The site on this DUF3870 domain-containing protein from Synergistaceae poses a mixed chemical problem. Its helices set hydrophobic side chains among lysines and glutamates, next to a charged loop, so a binder has to cover greasy surface without stranding polar groups.

Target sequence: MEMNKKTLLFGGYSQFPQGTAGHEIFKYFGIGFVVDPESGEIVEVSSTFLSDLSSRFLSSAFVGKNIRDGGVGAGIKEFEARYFCKGKKTIIAAIIDAEKSYLNYLAQ

Starting nanobody (VHH): QVQLVESGGGMVQPGGSLRLSCAASGFTFSDASMSWVRRAPGKGPEWVSTIYYVGDYTNYADSVKGRFTISRDNAKNTLYLQMNSLKPEDTALYYCAAIQYGAPNPHWGQGTQVTVSS

The two are predicted to dock like this:
């Protein structure tokens, strides 16, 4: 898979709640948004999901949305409405942390 | 016409608290993610916090996390920022911003001044 040299990566992390299997095994969930900085398009999503199915499902909510016009919020809405597995809030917290990286980038 | 009006700023001693409000009109408030952005003297804009229009999800700059709490009341079309343990470094003009998915530009308020000094 070829990355465009002009894209940017915005990463985020969140901690699984103590006392859960997720915390005992992984401690953290990680996500990355690959963004075209000229258009604001989210072109790829990476995560620490172990399964290809879960990774592709997560990507489907965000790829093609625009980070400059509220696309992360729209992706969260879609993901929250369609994802019925353990750790949903932890995953969304990581998504939100990745957008924080983008907002910090804009402030520079 | 979209209107965002910030209030609740003022002078406070270090360690003190303030609660900012942003009254919104002219758009569907419940469909917008809302942010606080501040501009300190001689500095560029600094993102402070976001509350998403979906659920109770929030996000904070590292410099304010644990001290500031963003909230919203969709019935009153009002955004809030509870600021505790204020430091001189928090002195700034605080703006609220509204972001609707698919809209070309955020909507901005005119700001409310917060001054933290002895």

All structures and outcomes here are computed, with nothing measured in the lab. Numbering is sequential along each chain, not by an antibody scheme. Each variant is made from, and compared with, the best nanobody so far, called the template.

## Variant 1: position 52

With the starting template as the baseline, tyrosine 52 to phenylalanine lowers predicted affinity. The swap removes only a hydroxyl from this CDR2 residue, which suggests that the group matters, but neither design is placed reliably enough to show a partner.

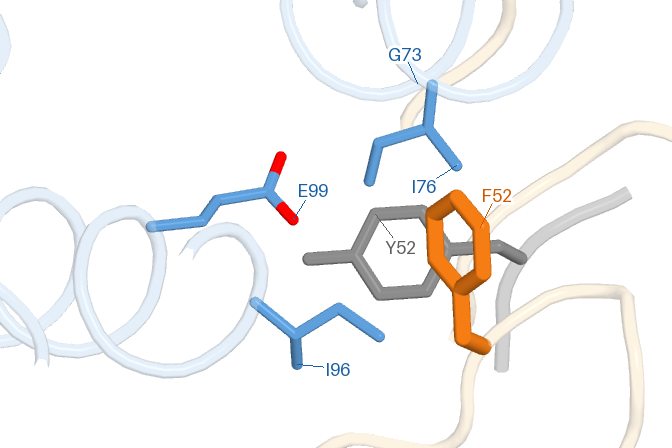
Tyrosine 52 (gray) to phenylalanine (orange), with target Gly73, Ile76, Ile96 and Glu99 in blue. Dashes in these pictures mark polar contacts in a single prediction; the text follows the consensus of the predictions, so the two can differ.

## Variant 2: positions 52 and 59

The verdict on tyrosine 52 to leucine with asparagine 59 to glycine is reduced predicted binding. CDR2 gives up an aromatic ring, a hydroxyl and an amide together, and without a dependable complex the loss cannot be traced further.

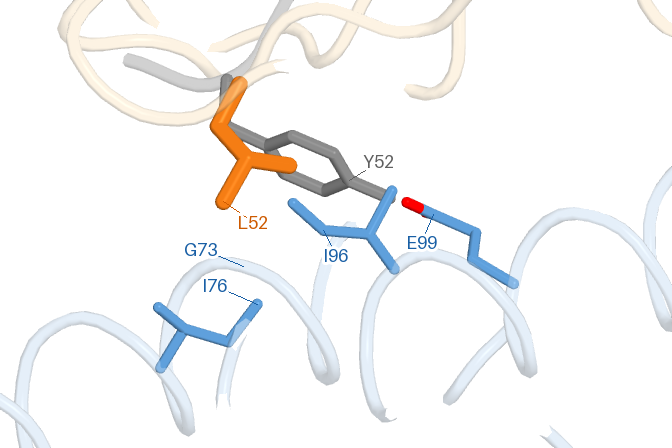
Tyrosine 52 to leucine, with target Gly73, Ile76, Ile96 and Glu99.

## Variant 3: positions 50 and 57

Next come threonine 50 to serine and tyrosine 57 to histidine, and the result is modelled as a looser binder. Both CDR2 side chains shrink, which might cost packing, though the binding geometry remains uncertain.

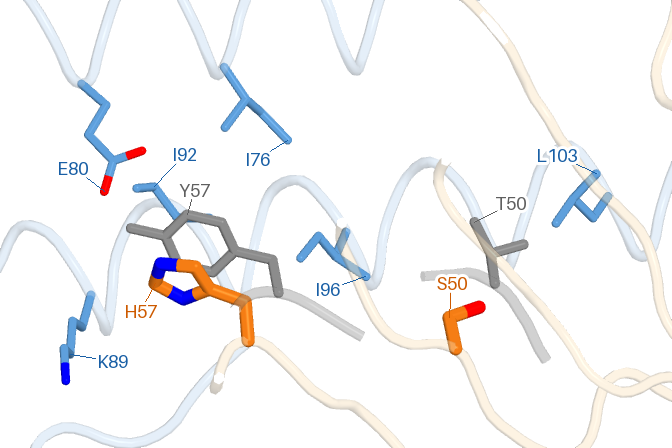
Tyrosine 57 to histidine and threonine 50 to serine, with target Glu80, Ile92, Ile96 and Leu103.

## Variant 4: position 57

With tyrosine 57 to proline, predicted binding is worse. Proline removes the aromatic ring and restricts the backbone. Either could hurt, and there is no trustworthy pose to decide between them.

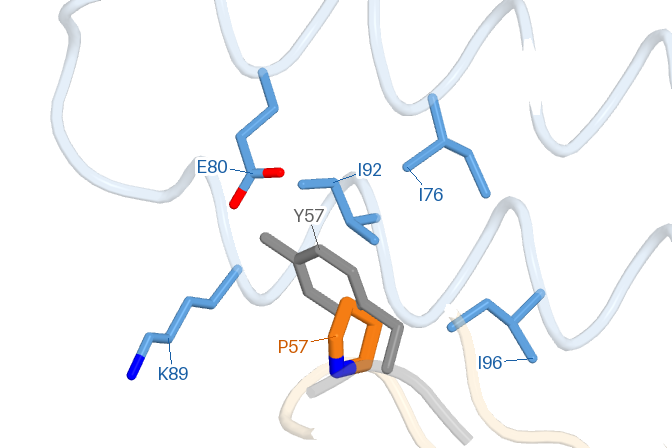
Tyrosine 57 to proline, with target Ile76, Glu80, Ile92 and Ile96.

## Variant 5: position 103

The alanine 103 to serine mutant is expected to bind more avidly, and it becomes the template. The nanobody now takes up a well-defined position, with this CDR3 serine just grazing target Asp69. A hydroxyl may suit the polar surroundings or steady the loop, but so light a contact does not explain the gain.

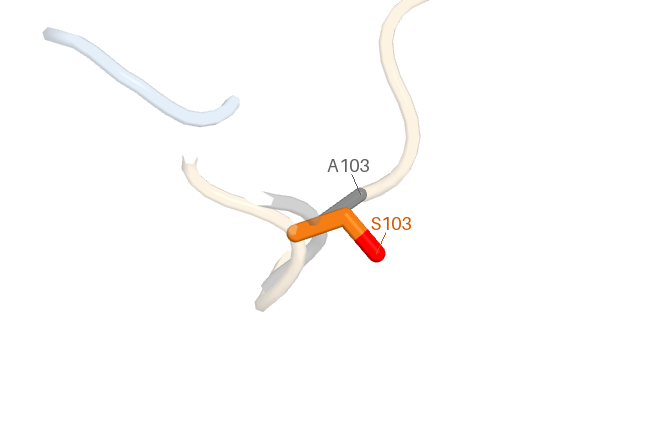
Alanine 103 to serine, with no target residue near enough to draw.

## Variant 6: positions 57 and 102

The computed call for tyrosine 57 to valine with glycine 102 to leucine is a large loss. In the template, Tyr57 lies against target Ile76, Ile92 and Ile96 and hydrogen-bonds to target Glu80, while Gly102 bonds backbone to backbone with target Asp69. The variant can no longer be placed reliably. Valine lacks tyrosine's reach and hydroxyl, and leucine may distort CDR3, so either could be responsible.

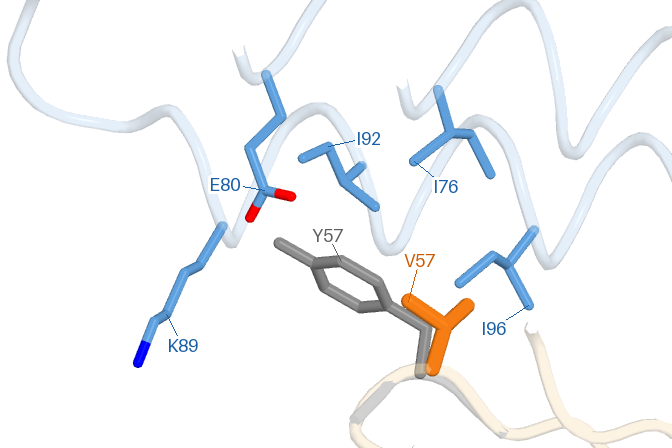
Tyrosine 57 to valine, laid onto the template's pose, with target Ile76, Glu80, Ile92 and Ile96.

## Variant 7: positions 53 and 105

Against the template, tyrosine 53 to aspartate with asparagine 105 to glycine raises predicted affinity, and both swaps carry forward. Tyr53 rests on target Gly73 and Lys77, whereas Asp53 forms a salt bridge with that lysine. Position 105 has no consistent target contact before or after.

Elsewhere, binder Val54 now meets target Glu80, binder Tyr101 bonds to the backbone of target Asn66, and binder Gly102 loses its bond to target Asp69. Neither swap can be credited alone.

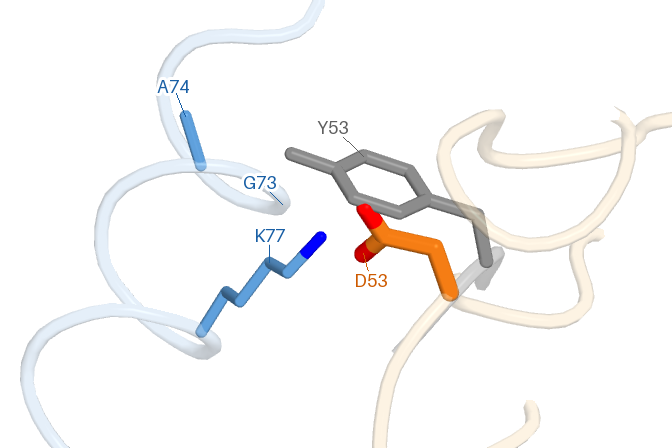
Tyrosine 53 to aspartate, with target Gly73, Ala74 and Lys77.

## Variant 8: positions 54 and 99

The verdict on valine 54 to asparagine with isoleucine 99 to arginine is improved predicted binding, so both join the template. Asn54 trades valine's packing against target Ile76, Lys77 and Glu80 for a hydrogen bond to Glu80. Binder Ile99 only brushes target Asp69 and Gly70, but arginine bonds to the backbone of target Ile67 and pairs with target Glu99.

Binder Tyr101 also moves its hydrogen bond from the backbone of target Asn66 to that of Asp69. The new polar partnerships plausibly outweigh binder Asp56 coming close to the like charge of target Glu80.

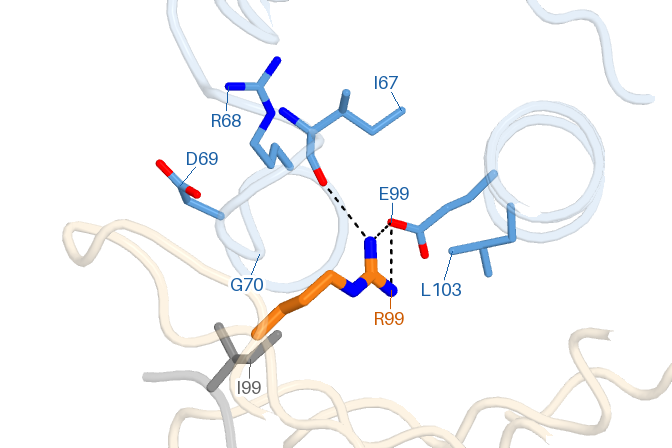
Isoleucine 99 to arginine, with target Ile67, Arg68, Asp69 and Glu99.

## Variant 9: positions 53 and 101

Here the swaps are aspartate 53 to tyrosine and tyrosine 101 to tryptophan, giving a predicted tighter binder and a new template. The restored Tyr53 replaces the salt bridge with packing along target Lys77 and a hydrogen bond to target Glu80. Trp101 keeps the backbone bond to target Asp69 and still covers target Lys65, Gly71 and Ala74, now touching Asn66 instead of Gly70.

Binder Arg99 shifts from target Ile67 and Glu99 to the backbone of target Arg68. The broad indole may suit a surface of small residues, but its share of the gain is not isolated.

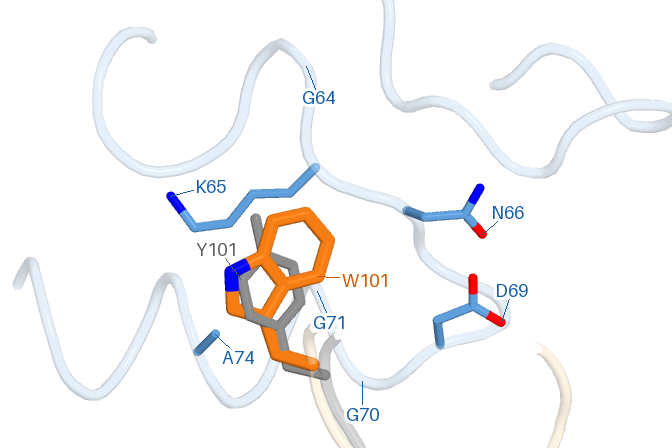
Tyrosine 101 to tryptophan, with target Lys65, Asn66, Asp69, Gly71 and Ala74.

## Variant 10: positions 57 and 99

With tyrosine 57 to phenylalanine and arginine 99 to tyrosine, modelled binding is far worse. Phe57 sits against target Ile92 and Ile96 but cannot hydrogen-bond to target Glu80. Tyr99 leans on target Asp69 in place of arginine's hold on target Arg68, and binder Gly105 loses its backbone bond to Asp69. Packing apparently does not make up for the missing hydrogen bonds.

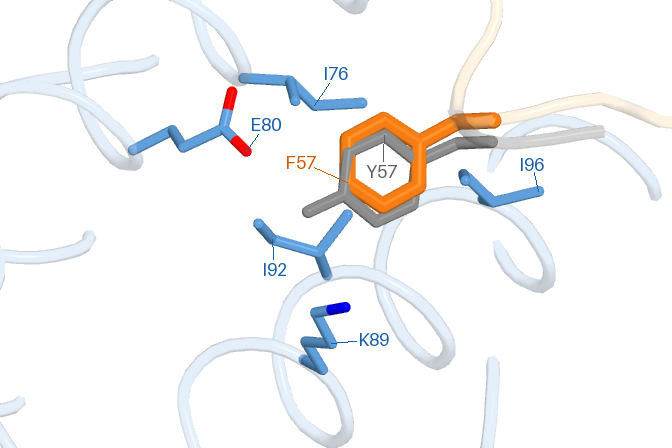
Tyrosine 57 to phenylalanine, with target Glu80, Ile92 and Ile96.

## Variant 11: positions 99 and 101

The mutant combining arginine 99 to phenylalanine with tryptophan 101 to tyrosine is expected to bind far less avidly. Phe99 only skims target Arg68 and Gly70. Tyr101 retains target Lys65 and Ala74 but loses Asn66, Gly71 and the backbone bond to Asp69. Both changes probably loosen CDR3's grip on the target loop.

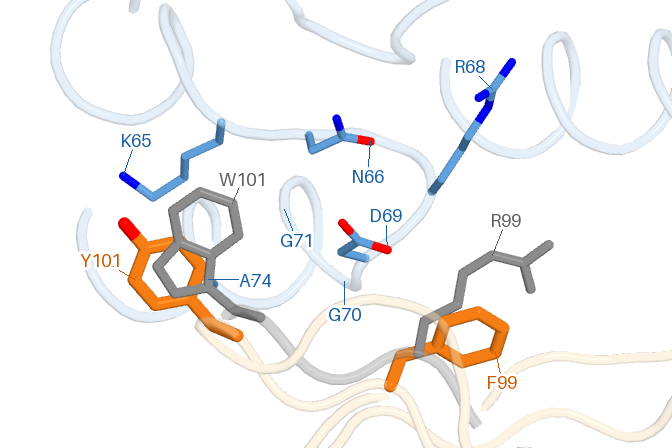
Tryptophan 101 to tyrosine and arginine 99 to phenylalanine, with target Lys65, Arg68, Asp69 and Ala74.

## Variant 12: positions 58 and 105

The computed call for threonine 58 to methionine with glycine 105 to aspartate is a loss. Position 58 still just grazes target Ile96, and Asp105 keeps the backbone bond to target Asp69, so these contacts explain little. Repulsion between the aspartates may contribute, as may binder Arg99 moving from target Arg68 back to Ile67 and Glu99.

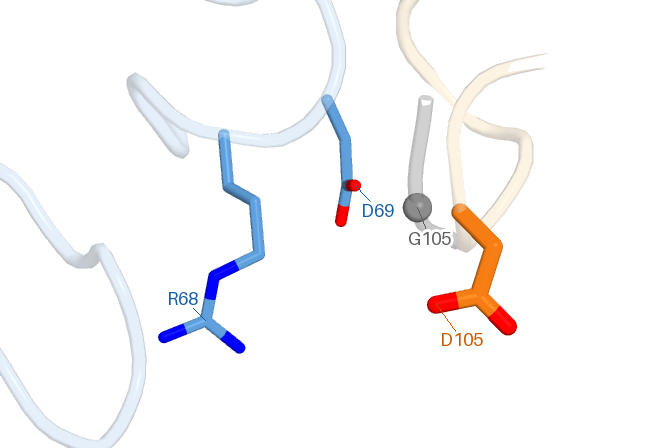
Glycine 105 to aspartate, with target Arg68 and Asp69.

## Variant 13: positions 54 and 106

Relative to the template, asparagine 54 to lysine with proline 106 to glutamate sharply lowers predicted affinity. Lys54 gains a salt bridge with target Glu80, which Asn54 by now hardly touches, and position 106 stays at the edge of target Arg68. However, binder Arg99 loses its hydrogen bond and packing with Arg68, perhaps because CDR3 changes shape without its proline.

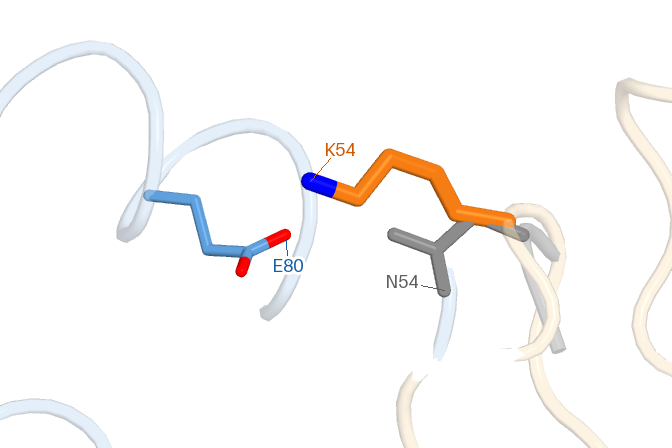
Asparagine 54 to lysine, with target Glu80.

## Variant 14: positions 99 and 101

The verdict on arginine 99 to phenylalanine with tryptophan 101 to glutamate is greatly reduced predicted binding. Phe99 settles on target Gly70, with no bond to target Arg68. Glu101 preserves the backbone bond to target Asp69 but packs only against target Ala74, which suggests that this bond is not enough without the side-chain contacts around it.

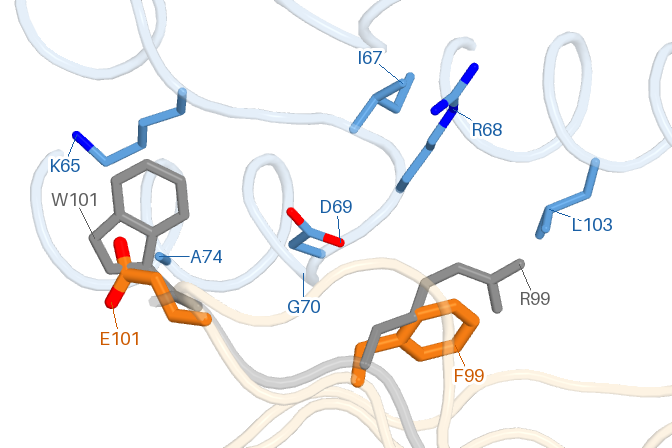
Tryptophan 101 to glutamate and arginine 99 to phenylalanine, with target Arg68, Asp69, Gly70 and Ala74.

## Variant 15: position 102

This time the swap is glycine 102 to tyrosine, and the result is modelled as a much looser binder. Both residues make only glancing contact with target Asp69, leaving the drop unexplained. The loop may need glycine's small size or backbone freedom.

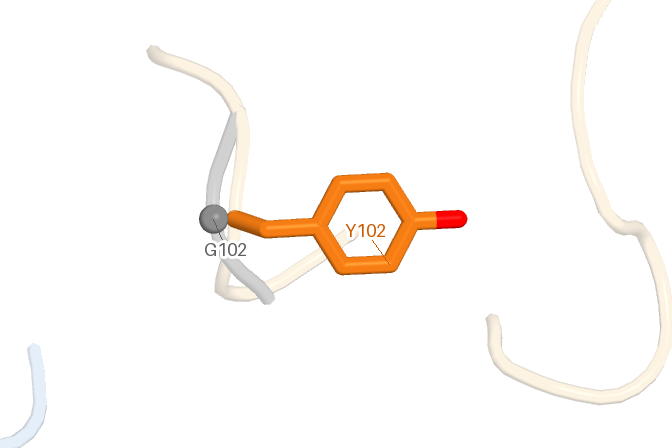
Glycine 102 to tyrosine, with no target residue near enough to draw.

## Variant 16: positions 99 and 102

With arginine 99 to glutamine and glycine 102 to histidine, predicted binding is far worse. Gln99 keeps the bond to the backbone of target Arg68 but loses the packing there, while His102, like glycine, merely brushes target Asp69. This fits a dislike of bulk at 102, although losing arginine may also count.

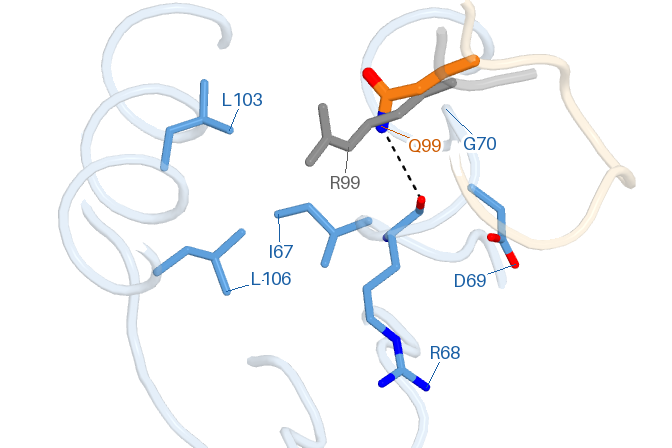
Arginine 99 to glutamine, with target Ile67, Arg68, Asp69 and Gly70.

## The resulting design

Variant 9 is the best overall and is predicted to bind far better than the start. It carries Asn54, Arg99, Trp101, Ser103 and Gly105, with position 53 back at tyrosine.

Final sequence: QVQLVESGGGMVQPGGSLRLSCAASGFTFSDASMSWVRRAPGKGPEWVSTIYYNGDYTNYADSVKGRFTISRDNAKNTLYLQMNSLKPEDTALYYCAARQWGSPGPHWGQGTQVTVSS

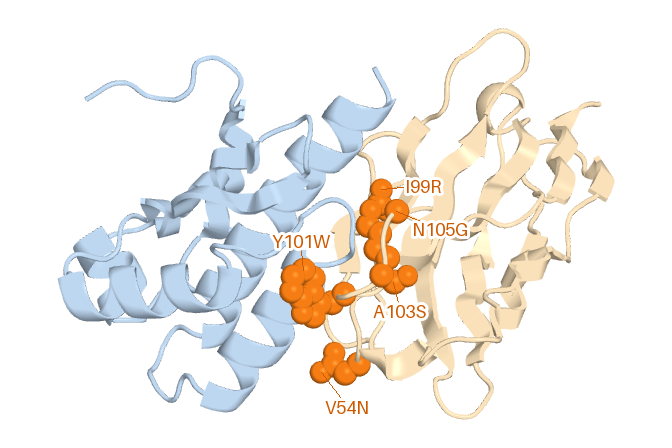
The final complex, with the target pale blue, the binder pale orange and side chains that differ from the start as orange spheres.

Against the target's helices, the predictions favor CDR2 tyrosines that pack and hydrogen-bond at once. Tyr52 covers target Ile76 and Ile96 while bonding to Glu99, and Tyr53 and Tyr57 both bond to target Glu80. Around them, binder Asp31 and Asp62 pair with target Lys77 and Lys100 respectively, and binder Trp47 rests on target Lys100 and Leu103, though no variant tests these positions.

Along the target's loop, they favor the long, hydrogen-bonding Arg99 and the broad Trp101, with the backbones of binder residues 101 and 105 holding target Asp69. Nearby they prefer small residues: glycine at 102 and 105, and serine at 103.

They disfavor removing the Tyr52 hydroxyl, replacing Tyr57 and adding bulk at 102. On the weaker evidence of paired swaps, they also argue against aromatics at 99 and acidic side chains at 101, 105 or 106.